# Minibinder variants against a Rhodococcus DUF1876 domain-containing protein

Target, a Rhodococcus DUF1876 domain-containing protein or one domain of it: MNEQQWSVDLHLVEHTADGSEMSVSARARLVGLDCVTLEGAGRARLFARHSTAVTISREVAVARALADLSHRLLRSAADEEAVASRANRGGEEIGSPAQPDIG

Starting minibinder, 85 residues: SGFFDKYSPERKREFDSTLDAMGFTPEEKEQIRRAIDERGGNFDFSDFERISPETRELARSNLRRFLRTNNPSHFFLGLYLLQPQ

The site on the target ran from a strand (R43, A44, R45) through a loop (F47, A48, H50) into a helical stretch (T52, A53, T55, I56, S57, E59, V60, R64). The starting binder met it mainly with F76, L77 and Y80 of helix 4. From the binder's loops, N42 made a backbone-to-backbone hydrogen bond with target F47, while binder F43 and Q83 rested against that same residue and binder Q85 lay against target R64.

All structures here were predicted, and the binding outcomes were computed from their interfaces rather than measured. Each round made one substitution in the reference, the best design up to that point, and was compared with it.

Round 1. Binder position 39, in helix 2, was changed from R to Y. The arginine had made no lasting contact with the target. The substitution was predicted to boost binding and entered the reference. The tyrosine lay against target H50, so its aromatic ring probably extended the interface to a part of the loop that the flexible arginine had not engaged.

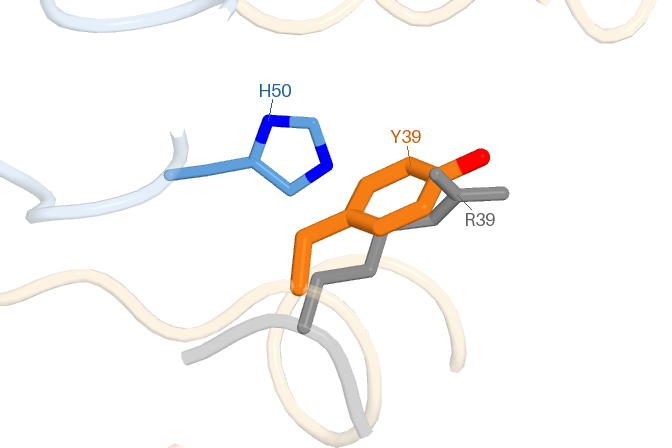
R to Y at position 39 is shown with target H50, with the old side chain in gray, the new one in orange and the target residue in blue. Dashes in these pictures mark polar contacts in a single prediction; the text follows the consensus of the predictions, so the two can differ.

Round 2. F to S at position 43 removed a ring in a binder loop that had rested against target F47. Predicted affinity was about the same, and the reference kept F43. The serine had no stable partner, and the pose shifted. Binder N42 and Y80 lost their contacts with target F47, and binder L77 left target I56, while binder F3 settled against target F47, A48 and R49. These gains may have offset the losses.

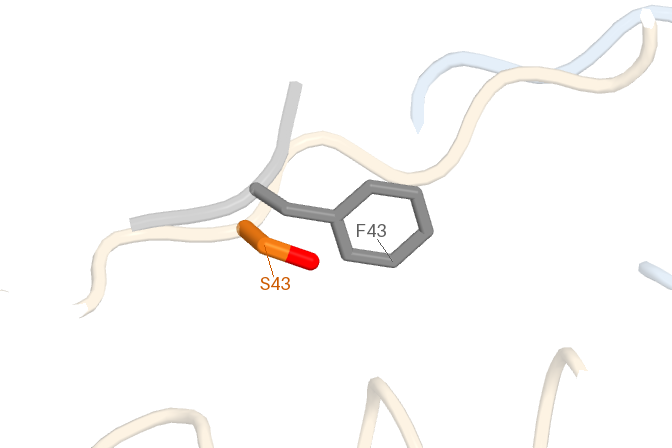
F to S at position 43 is shown with the old binder overlaid on the new pose and no target residue near enough to draw.

Round 3. In helix 4 of the binder, S became F at position 73, where the serine had only grazed target T52 and I56. This was predicted to be deleterious and was not kept. The phenylalanine made fuller contact with both residues, and binder Q85 exchanged its packing against target R64 for a hydrogen bond. Added nonpolar contact was apparently not enough here, perhaps because a rigid ring fitted poorly.

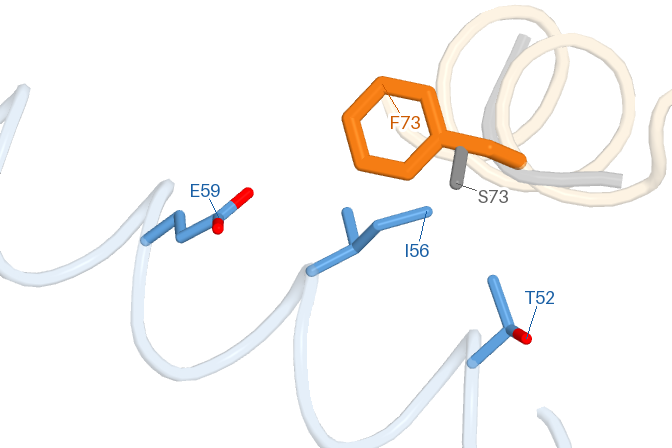
S to F at position 73 is shown with target T52, I56 and E59.

Round 4. The substitution was Y to Q at position 80, in helix 4. The tyrosine had touched target A44, R45, F47, S57 and V60 and hydrogen-bonded to the R45 backbone. Predicted affinity was far higher, and this variant became the reference. The glutamine preserved the backbone bond and the contacts with target F47 and V60, and added a hydrogen bond to target S57. Binder F76 also gained contact with target I56. A slimmer side chain ending in an amide probably suited this partly polar spot, where it could link the target's strand and helix.

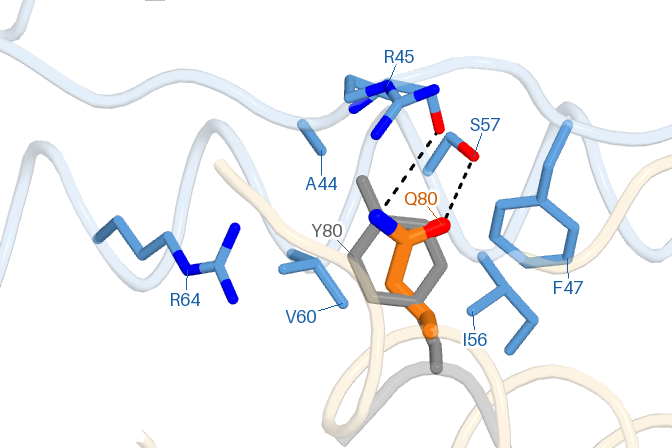
Y to Q at position 80 is shown among target A44, R45, F47, I56, S57, V60 and R64.

Round 5. S to R at position 73 replaced the binder serine that lightly brushed target T52 and I56. The change was predicted to be beneficial and was carried forward. The arginine lay along target T52 and formed a salt bridge with target E59, while binder Q80 picked up contact with target I56. Reaching that acidic residue with a positive charge, which neither serine nor phenylalanine could supply, was the likely advantage.

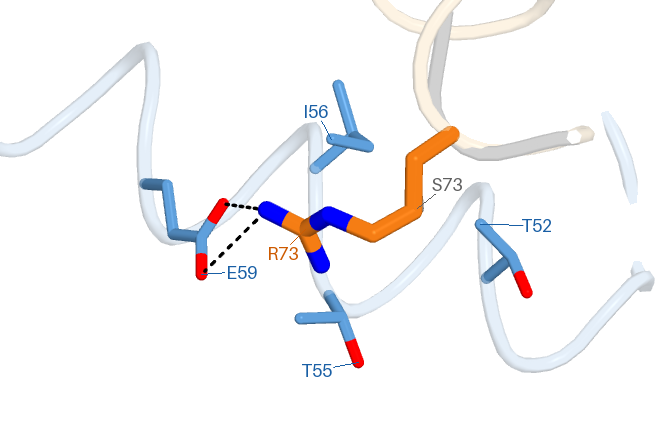
S to R at position 73 is shown with target T52, T55, I56 and E59.

Round 6. Binder position 76, in helix 4, went from F to Y. The phenylalanine had nestled among target F47, H50, T52, A53 and I56. The substitution was predicted to diminish binding, so F76 stayed. The tyrosine held those contacts except for F47, but binder Y39 parted from target H50 and binder Q80 from target I56. Making room for the polar hydroxyl may have displaced the ring and its neighbors.

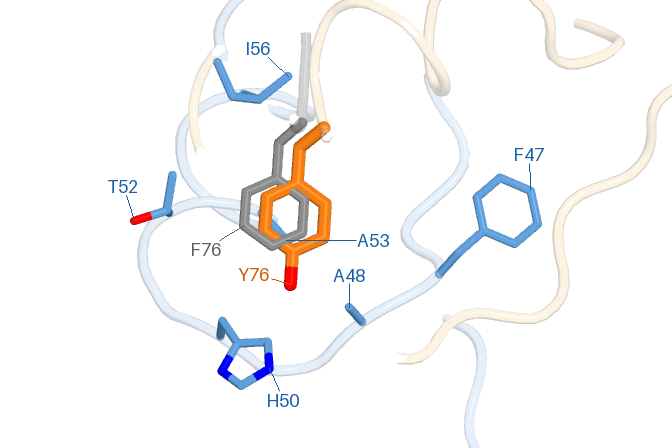
F to Y at position 76 is shown with target F47, A48, H50, T52, A53 and I56.

Round 7. F to V at position 76 put a small branched side chain in place of the ring that spanned target F47, H50, T52, A53 and I56. Predicted affinity was much lower, and the variant was dropped. The valine still met the target's helix at T52, A53 and I56 but missed F47 and H50 in its loop, and binder Y39 also lost target H50. Valine was probably too short to bridge helix and loop.

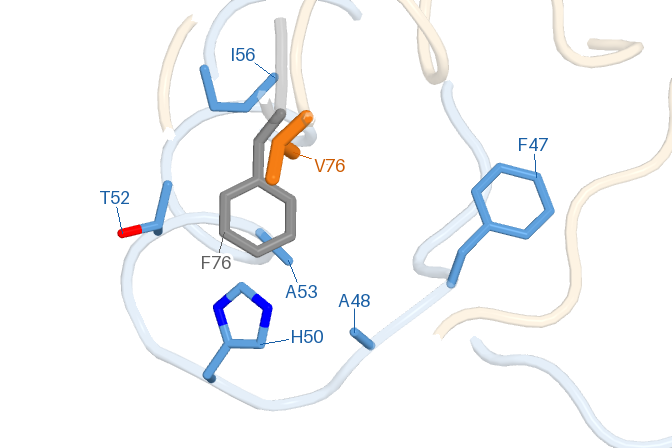
F to V at position 76 is shown with target F47, A48, H50, T52, A53 and I56.

Round 8. At the binder's C terminus, Q was changed to M at position 85. The glutamine had leaned on target R64 and made a backbone hydrogen bond to target R43. The substitution was predicted to be neutral, leaving the reference unchanged. Methionine reproduced both interactions, which suggested that neither needed the side-chain amide.

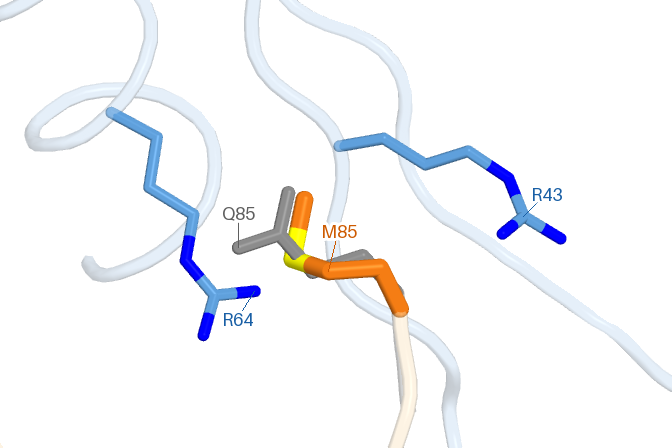
Q to M at position 85 is shown with target R43 and R64.

Round 9. P to Y at position 84 altered a binder loop residue that had only skimmed target R45. Binding was predicted to diminish, and the proline was retained. The tyrosine made equally marginal contact with R45, so the contacts did not explain the result. One possibility was that proline's restricted backbone helped hold the binder's tail in place.

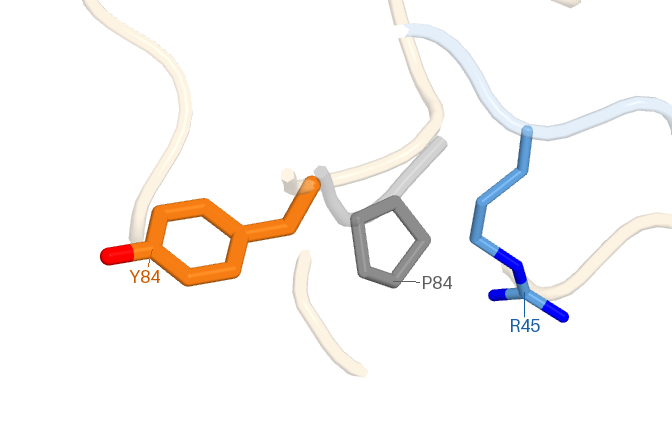
P to Y at position 84 is shown beside target R45.

Round 10. The binder's F at position 76, in contact with target F47, H50, T52, A53 and I56, was changed to L. This was predicted to be deleterious, and the reference stood. The leucine reached target H50, T52 and A53 but not F47 or I56, and binder Q80 also lost target F47. Hydrophobicity alone seemed unable to replace the broad, flat ring.

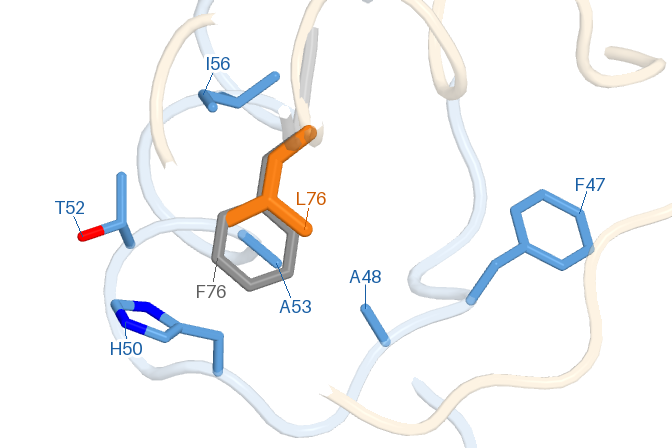
F to L at position 76 is shown with target F47, A48, H50, T52, A53 and I56.

Round 11. Near the binder's N terminus, F became I at position 3, a loop residue with no persistent target contact in the reference. Predicted affinity hardly moved, and the substitution was not adopted. The isoleucine found no partner either, consistent with a position outside the interface in this pose.

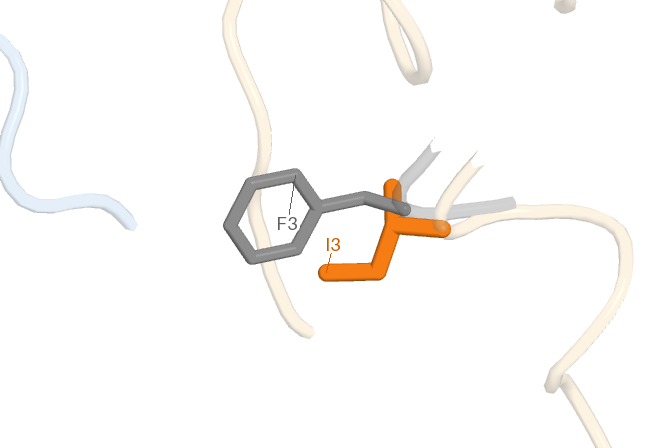
F to I at position 3 is shown with no target residue near enough to draw.

Round 12. L to Y at position 81 changed a helix 4 residue of the binder that had made only glancing contact with target R64. The substitution was predicted to diminish binding sharply and was discarded. The tyrosine likewise only grazed R64, and binder Q80 lost contact with target I56. Such small differences did not account for so large a drop, though the bulkier ring may have disturbed how helix 4 sat.

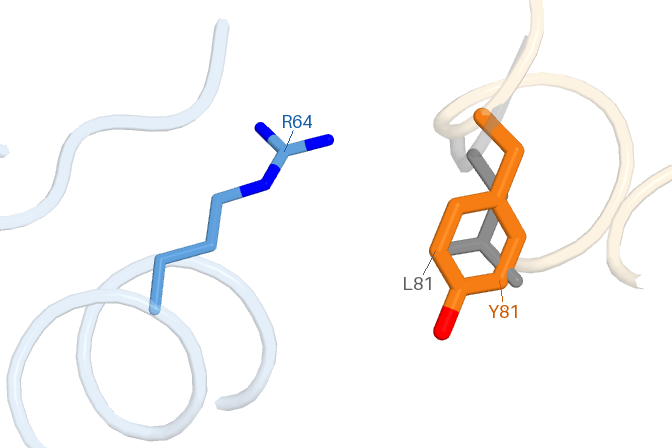
L to Y at position 81 is shown beside target R64.

Round 13. Q to E at position 85 put an acidic side chain where the binder's glutamine had touched target R64 and formed a backbone hydrogen bond to target R43. The predicted effect was neutral, so Q85 remained. The glutamate stayed against R64 and formed a salt bridge with it, but the bond to R43 disappeared. The gain and the loss may have roughly cancelled.

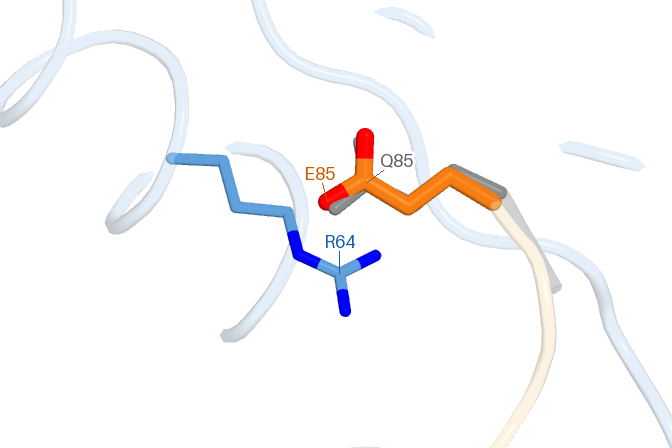
Q to E at position 85 is shown beside target R64.

Round 14. Binder position 77, in helix 4, was changed from L to F. The leucine had sat against target I56. Predicted binding was essentially unchanged, and the reference kept L77. The phenylalanine touched target V60 as well as I56, but leucine apparently already covered enough of this hydrophobic patch.

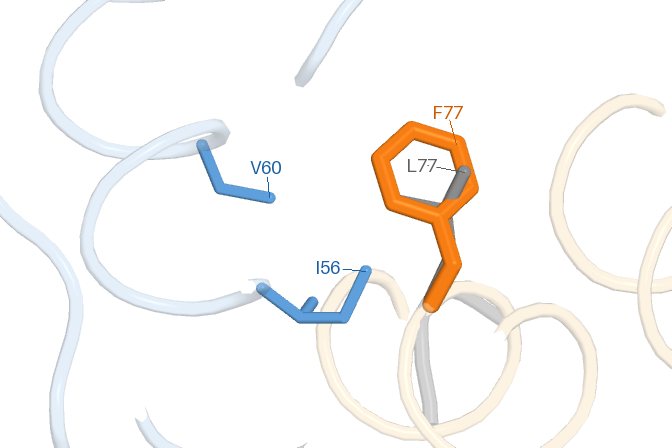
L to F at position 77 is shown with target I56 and V60.

Round 15. R to L at position 73 replaced the binder arginine that had lain along target T52 and paired with target E59. Predicted affinity was lower, and R73 was retained. The leucine gave up both interactions and touched target I56 instead. Together with round 3, this suggested that charge pairing was worth more here than hydrophobic contact.

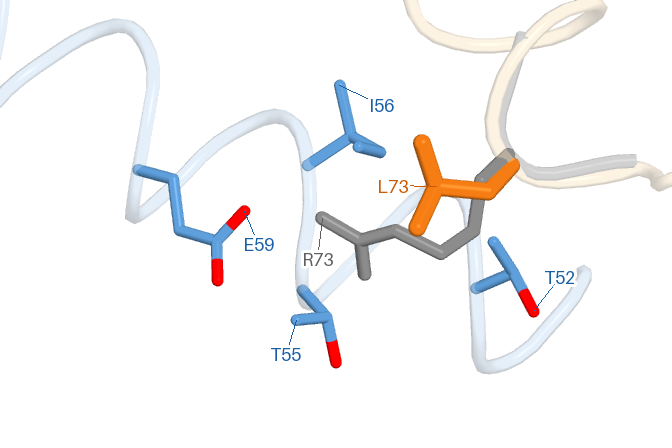
R to L at position 73 is shown with target T52, T55, I56 and E59.

Round 16. In a binder loop, D was changed to L at position 44, where the aspartate had not consistently engaged the target. The substitution was predicted to be neutral and was not taken forward. The leucine made no lasting contact either, so the side chain's charge probably mattered little to the interface.

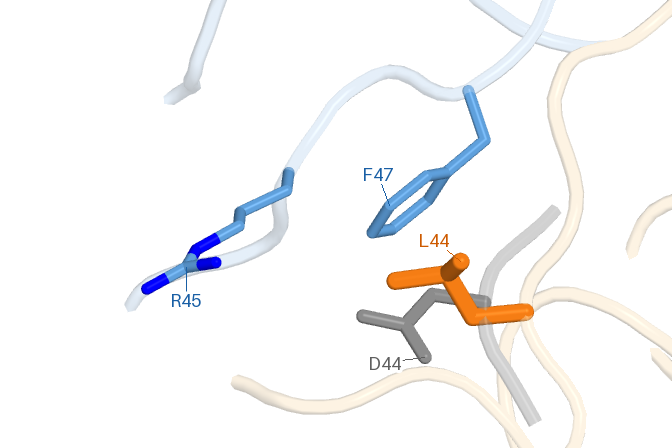
D to L at position 44 is shown with target R45 and F47.

The best design overall was the reference established in round 5. It combined R to Y at position 39, S to R at position 73 and Y to Q at position 80. Its predicted affinity was far higher than that of the starting binder, and its interface was modelled with confidence.

Final sequence: SGFFDKYSPERKREFDSTLDAMGFTPEEKEQIRRAIDEYGGNFDFSDFERISPETRELARSNLRRFLRTNNPRHFFLGLQLLQPQ

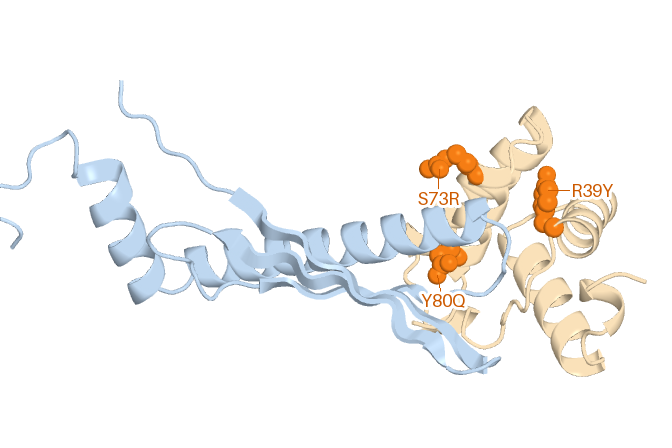
The whole final complex is shown with the target in pale blue, the binder in pale orange and the side chains that differ from the start as orange spheres.

Against this target, the predictions favored an interface carried by binder helix 4, with an aromatic center between polar contacts. Position 76 did best with phenylalanine, which spanned the target's loop and helix. Tyrosine, leucine and valine all lost target F47, and valine was especially costly. Position 80 strongly favored glutamine over tyrosine, with hydrogen bonds to both the target's R45 backbone and S57. Position 73 favored a long, positively charged side chain able to reach target E59, while position 77 accepted either leucine or phenylalanine over target I56.

Around that core, the predictions favored tyrosine at binder position 39, against target H50. Binder N42, F43 and Q83 gathered around target F47, although serine at position 43 was tolerated with a shift in pose. The substitutions tried at binder positions 3, 44 and 85 made little difference. The changes to avoid, by these predictions, were hydrophobic residues at position 73, a smaller or hydroxyl-bearing side chain at position 76, and tyrosine in place of binder L81 or P84, even though those residues scarcely met the target.